# Tuning a nanobody against a DUF465 domain protein

The target is a DUF465 domain-containing protein from a Gammaproteobacteria bacterium. Its site lies on helices, where leucine and isoleucine side chains sit among acidic, basic and polar ones.

Target sequence: MRCNPTGVQVINNPLTNEEIQALRKKLDQLRLEHRDLDDIIDHLIHSDYPDQLQLKRLKTRKLRLKDLIKQVESRLIPDLDA

Starting nanobody: QVQLQQSGGGLVQAGGSLRLSCAASGRTSSRPVMGWFRQAPGKEREFVGGINWSADYTTYADSVRGRFTISRDDAKATVYLQMNSLKPEDTAVYYCATASSAAILEYNPSSAIWGQGTQVTVSS

All structures and outcomes here came from prediction, and none was measured. Numbering is sequential along each chain and follows no antibody scheme. Each design mutated the best nanobody so far, called the reference, beginning with the starting sequence.

## 1. Pro32Arg + Ala102Leu

Pro32Arg + Ala102Leu ranked higher than the start and became the reference. In CDR3, Leu102 kept alanine's backbone hydrogen bond to target Glu33 and added packing against that residue. In CDR1, Arg32 rested on target Gln29 as proline had, but brought a like charge near target Lys25. Binder Thr59 also lost its packing on target Arg61. Leucine's added surface may have outweighed these costs, though neither mutation was tested alone.

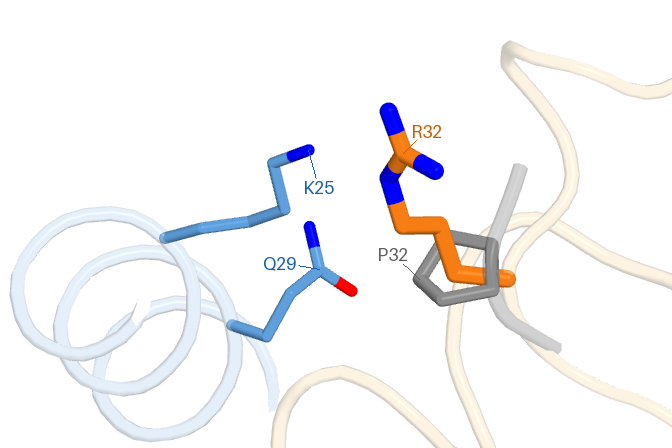
Pro32Arg beside target Lys25 and Gln29, with the old side chain gray, the new one orange and target residues blue. Only one of the repeated predictions is pictured each time, with dashes for its possible hydrogen bonds; the text follows the consensus of the predictions, so the two can differ.

## 2. Tyr107Ser

Tyr107Ser was far inferior by the score. The CDR3 tyrosine had lain against target Ile40 and Leu58, and with serine the nanobody could not be placed reliably. A small polar side chain probably cannot cover this hydrophobic pair.

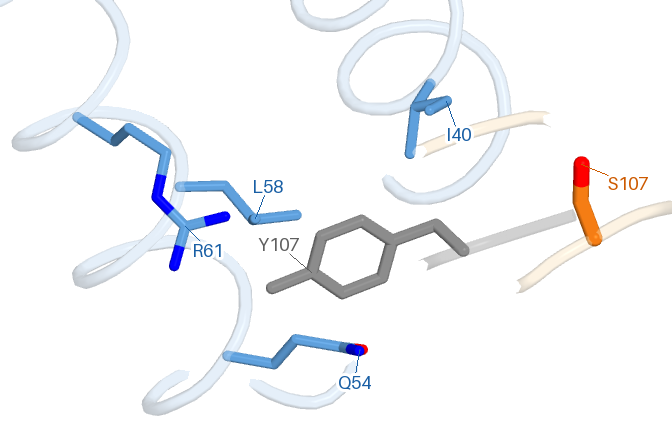
Tyr107Ser laid onto the reference pose, near target Ile40, Gln54, Leu58 and Arg61.

## 3. Leu102Val + Tyr107Leu

With Leu102Val + Tyr107Leu, the modelled interaction got much weaker. No dependable arrangement replaced the contacts of Leu102 with target Glu33 and of Tyr107 with target Ile40 and Leu58. Both new residues are hydrophobic but smaller, suggesting that reach or shape mattered at one or both positions.

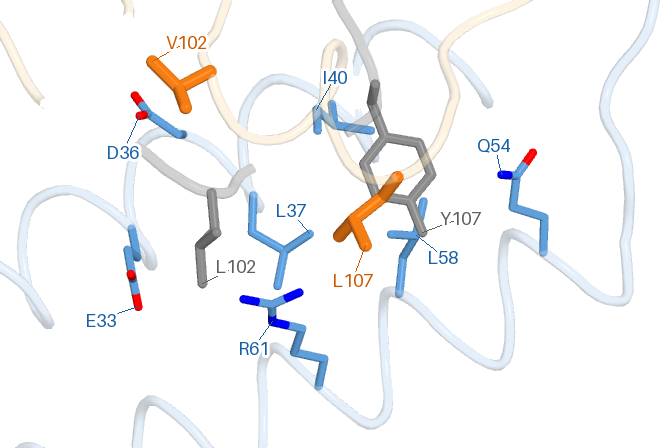
Leu102Val + Tyr107Leu among target residues including Glu33, Leu37, Ile40 and Leu58.

## 4. Ala103Leu

Ala103Leu was computed to be highly unfavorable. In CDR3, alanine had nestled against target Asp36 and Leu37 while its backbone hydrogen-bonded to target Glu33. The mutant complex was uncertain, perhaps because leucine needed more room than this close approach allowed.

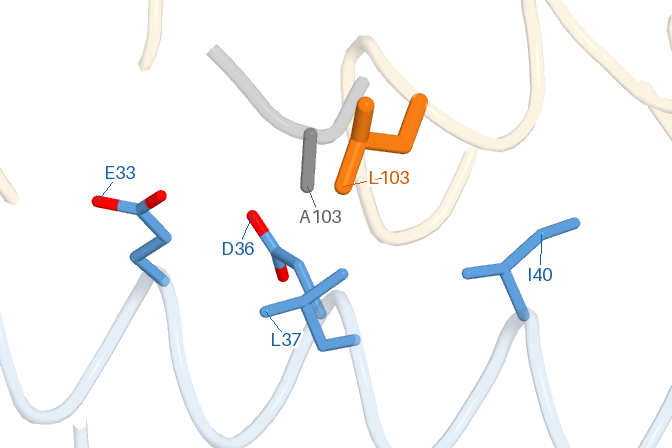
Ala103Leu with target Glu33, Asp36, Leu37 and Ile40.

## 5. Thr59Ile

Thr59Ile was expected to help and was carried forward. The CDR2 threonine had only grazed target Arg61, whereas isoleucine packed against it. Arginine has a hydrocarbon stem beneath its charged tip, which may explain why a larger nonpolar neighbor suited it.

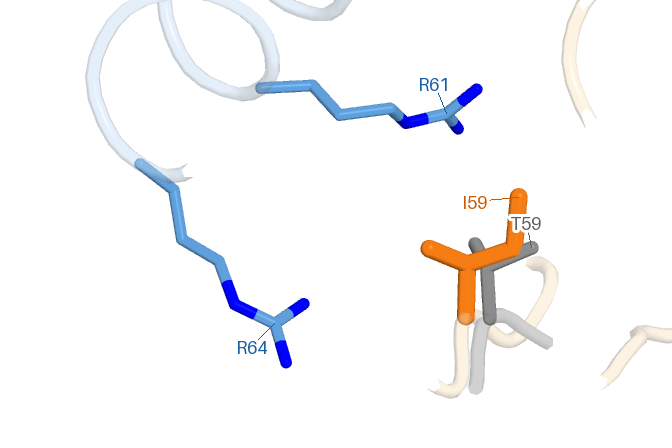
Thr59Ile next to target Arg61 and Arg64.

## 6. Tyr57Glu

Tyr57Glu ranked far lower than the reference. The CDR2 ring had touched target Glu33, Arg61, Arg64, Leu65 and Leu68. Glutamate formed salt bridges with both arginines, but gave up the leucines and sat near the like charge of Glu33.

Elsewhere, binder Ser54, Ala55 and Ser101 lost packing on target Lys25, Gln29 and Leu32, respectively, while Ser101 gained it on target Glu33. The salt bridges apparently could not repay the lost packing and added repulsion.

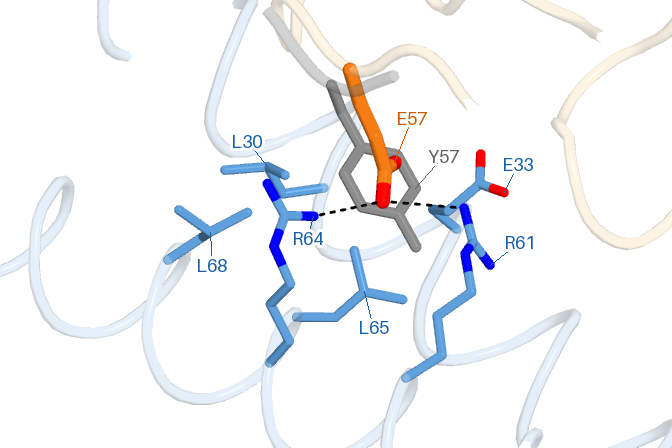
Tyr57Glu amid target Leu30, Glu33, Arg61, Arg64, Leu65 and Leu68.

## 7. Ala103Tyr

Ala103Tyr was expected to hurt badly. Tyrosine still touched target Leu37, but alanine's packing on target Asp36 and backbone hydrogen bond to target Glu33 were gone. As with leucine, extra bulk probably kept the loop from settling against the helix.

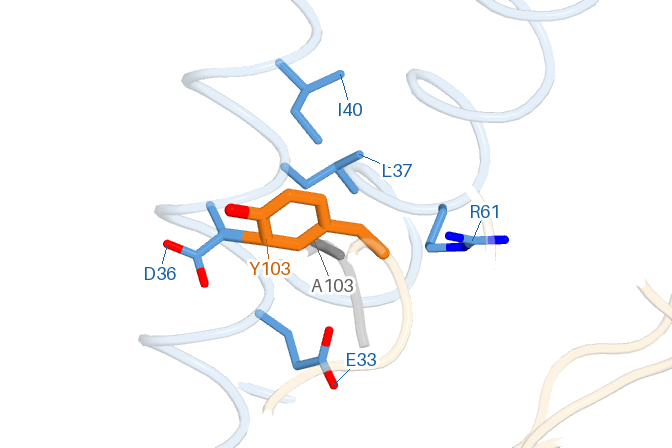
Ala103Tyr with target Glu33, Asp36, Leu37, Ile40 and Arg61.

## 8. Ser54Thr

Ser54Thr was superior by the score and joined the reference. Both residues at this CDR2 position leaned on target Lys25 and Gln29, so no new partner explained the gain. Threonine's extra methyl group may have made the existing fit snugger.

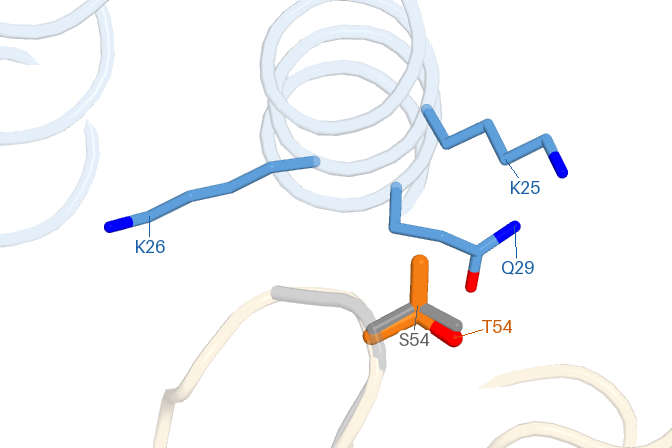
Ser54Thr beside target Lys25, Lys26 and Gln29.

## 9. Ile59Tyr

The modelled interaction got weaker with Ile59Tyr. Tyrosine packed against target Arg61 as isoleucine had, and binder Tyr57 even gained a hydrogen bond to that arginine. These contacts did not explain the decline, although a compact aliphatic group may fit here better than a broad ring.

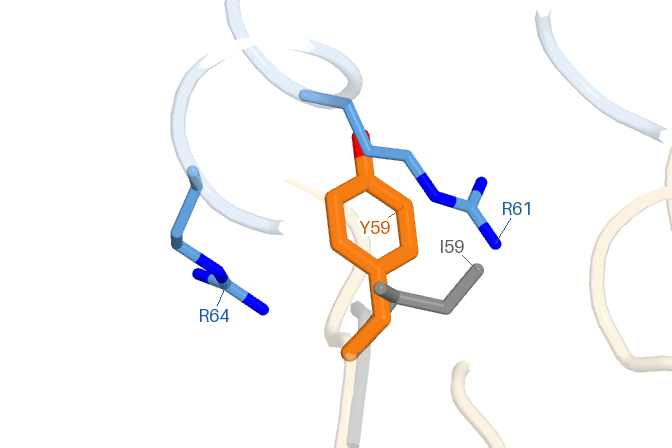
Ile59Tyr next to target Arg61 and Arg64.

## 10. Tyr107Arg

Tyr107Arg was computed to be strongly unfavorable. In the current reference, tyrosine covered target Ile40 and Leu58 and hydrogen-bonded to target Arg57. The mutant found no convincing placement, plausibly because a flexible, positive side chain suits neither a hydrophobic patch nor a neighboring arginine.

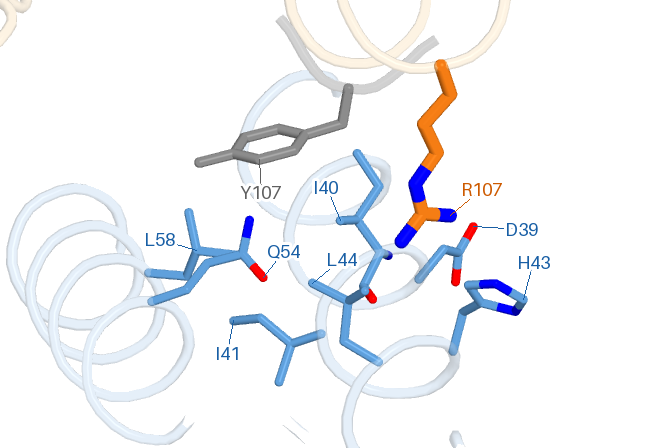
Tyr107Arg overlaid on the reference pose, with target residues including Ile40, Leu44, Gln54 and Leu58.

## 11. Ala103Lys + Glu106Gln

Ala103Lys + Glu106Gln ranked far lower, and its geometry was unreliable. Lysine put a long chain where alanine had fitted closely against target Glu33, Asp36 and Leu37. Glutamine removed the charge behind CDR3's salt bridges to target Arg57 and Arg61. Either change could have been costly, and their effects were not separated.

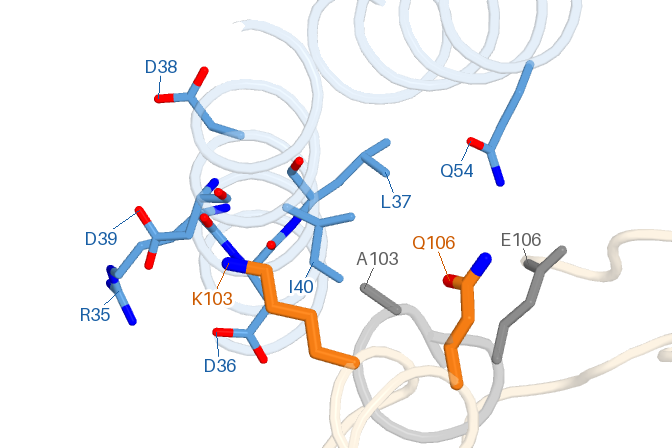
Ala103Lys + Glu106Gln laid onto the reference pose, with target residues including Asp36, Leu37, Ile40 and Gln54.

## 12. Tyr107Ser

Tried on the updated reference, Tyr107Ser was again far inferior by the score. Without the tyrosine that met target Ile40, Leu58 and Arg57, no trustworthy complex emerged. The intervening gains in CDR2 evidently had not made this ring dispensable.

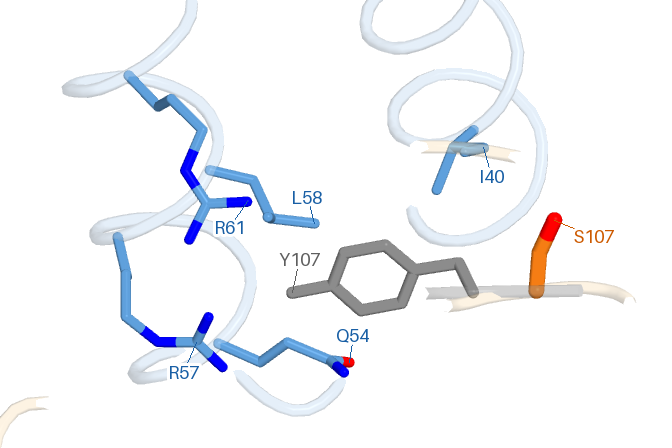
Tyr107Ser overlaid on the reference pose, near target Ile40, Gln54, Arg57, Leu58 and Arg61.

## 13. Thr54Arg + Leu102Met

Thr54Arg + Leu102Met made the modelled interaction much weaker and left the nanobody's position in doubt. Threonine had touched target Lys25 and Gln29, and leucine target Glu33. Arginine may have been crowded or repelled by Lys25, or flexible methionine may have packed less well, but the pair could not distinguish these possibilities.

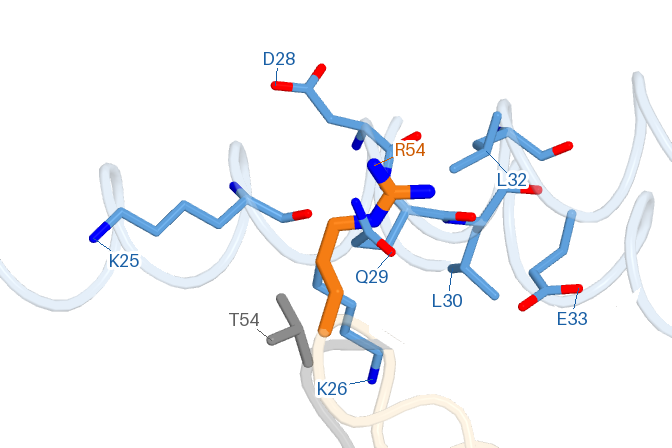
Thr54Arg laid onto the reference pose, with target residues including Lys25, Lys26 and Gln29.

## 14. Val33Leu + Asn52Ser

Val33Leu + Asn52Ser was expected to hurt greatly, and yielded no reliable pose. Binder Val33 in CDR1 had scarcely reached target Glu33, while Asn52 in CDR2 had hydrogen-bonded to target Gln29 and Glu33. Serine may be too short to bridge them, but this design alone could not assign the loss to it.

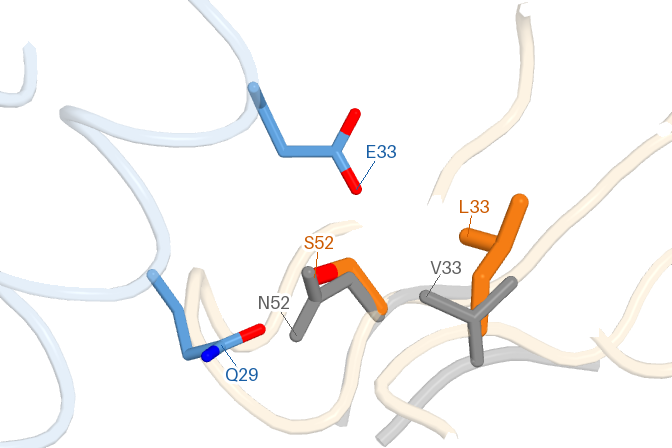
Val33Leu + Asn52Ser overlaid on the reference pose, beside target Gln29 and Glu33.

## 15. Tyr57Phe

Tyr57Phe ranked far lower. Tyrosine had rested on target Leu65 and Leu68, and although phenylalanine retains the ring, the complex became uncertain. The deleted hydroxyl had no hydrogen bond to the target in the reference, so the contacts left this large effect unexplained.

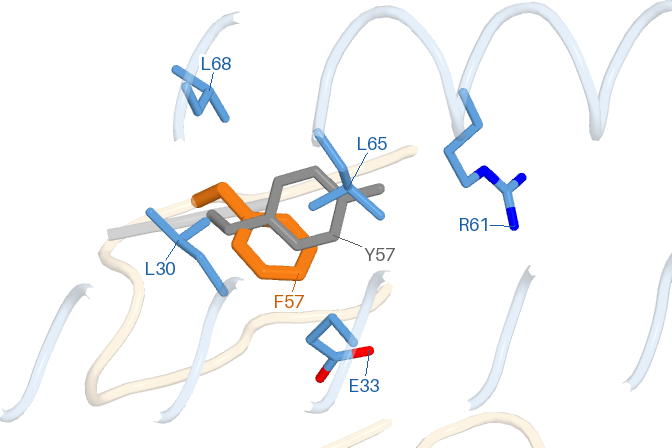
Tyr57Phe laid onto the reference pose, near target Leu30, Glu33, Arg61, Leu65 and Leu68.

## 16. Asn52Lys + Ala103Lys

Asn52Lys + Ala103Lys was computed to be very unfavorable, with no credible placement. Asparagine had bonded to target Gln29 and Glu33, and alanine had sat against target Glu33, Asp36 and Leu37. Lysines might seem to complement the acids here, but one or both were probably too long for the space.

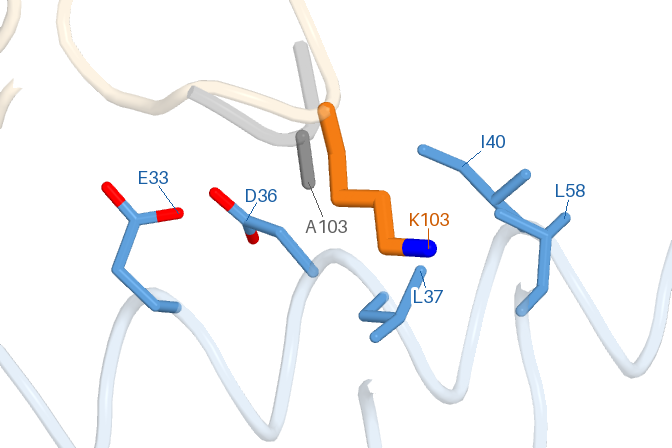
Ala103Lys overlaid on the reference pose, with target Glu33, Asp36, Leu37, Ile40 and Leu58.

## 17. Val33Leu

Val33Leu alone was far inferior by the score, and its pose was unresolved. Valine's marginal contact with target Glu33 offered little explanation, so its role may be to support the shape of the binding loops. The drop in design 14 therefore need not have come from Asn52Ser.

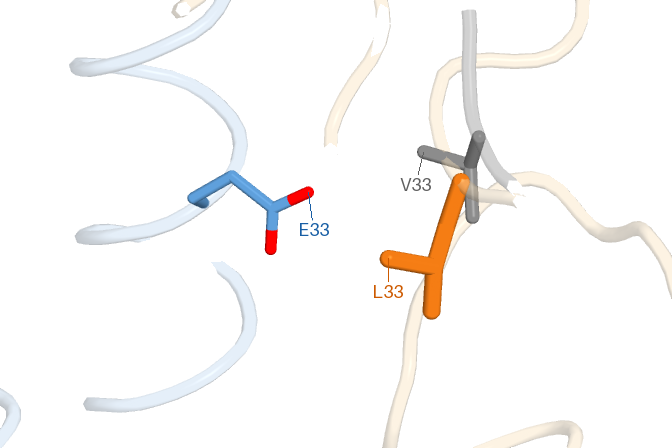
Val33Leu laid onto the reference pose, beside target Glu33.

## 18. Asn52Thr

Asn52Thr ranked lower than the reference. Asparagine's hydrogen bonds to target Gln29 and Glu33 gave way to simple packing on Gln29. Binder Thr54 also lost its packing on that glutamine, while binder Tyr57 gained contact with target Leu30. Threonine's hydroxyl likely could not replace a longer amide with separate donor and acceptor groups.

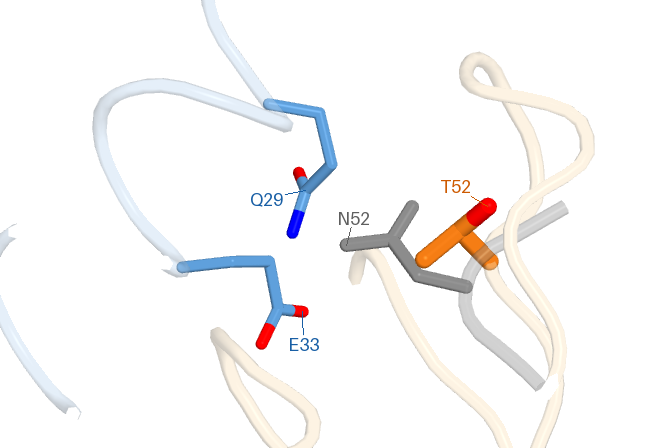
Asn52Thr with target Gln29 and Glu33.

## 19. Ser101Thr

Ser101Thr left the modelled interaction far weaker. The CDR3 serine had touched target Leu32 and hydrogen-bonded to target Asp36, whereas threonine packed against both without that bond. Its methyl group may have turned the hydroxyl away, which would explain why the substitution favored at binder position 54 was costly here.

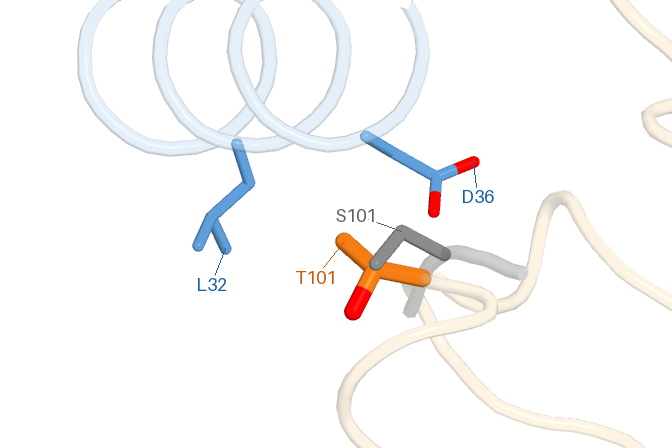
Ser101Thr near target Leu32 and Asp36, with the reference nanobody laid onto the new pose.

## What this target wants from a binder

The best overall was design 8, which carried Pro32Arg + Ser54Thr + Thr59Ile + Ala102Leu and ranked far higher than the start, with a confidently predicted interface.

Final nanobody: QVQLQQSGGGLVQAGGSLRLSCAASGRTSSRRVMGWFRQAPGKEREFVGGINWTADYTIYADSVRGRFTISRDDAKATVYLQMNSLKPEDTAVYYCATASSLAILEYNPSSAIWGQGTQVTVSS

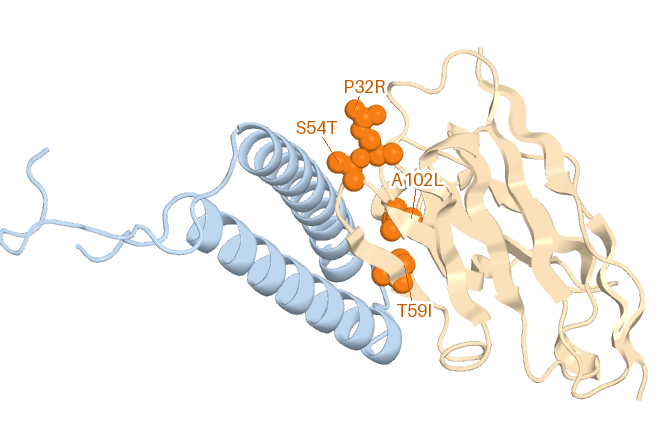
The whole final complex, with the target pale blue, the binder pale orange and side chains that differ from the start as orange spheres.

The predictions favor an interface carried by CDR2 and CDR3, with closely fitted polar contacts at its center. Binder Asn52 bridges target Gln29 and Glu33, binder Ser101 bonds to target Asp36, and the backbone of binder positions 102 and 103 meets target Glu33, with a small alanine preferred at 103. Tyrosines cover the hydrophobic patches: binder Tyr57 on target Leu65 and Leu68, and binder Tyr107 on target Ile40 and Leu58. Binder Glu106 pairs with target Arg57 and Arg61, although it was never changed alone.

Around this core, the predictions favor modest additions of nonpolar surface on the binder: threonine at 54 and isoleucine at 59, with Leu102 and Arg32 supported only as a pair. They disfavor bulk at 103, a tyrosine at 59, replacing Tyr57 or Tyr107, and trading the hydrogen bonds at 52 or 101 for packing. Even the conservative mutations Val33Leu, Tyr57Phe and Ser101Thr are expected to hurt severely, so chemical similarity alone is a poor guide at this site.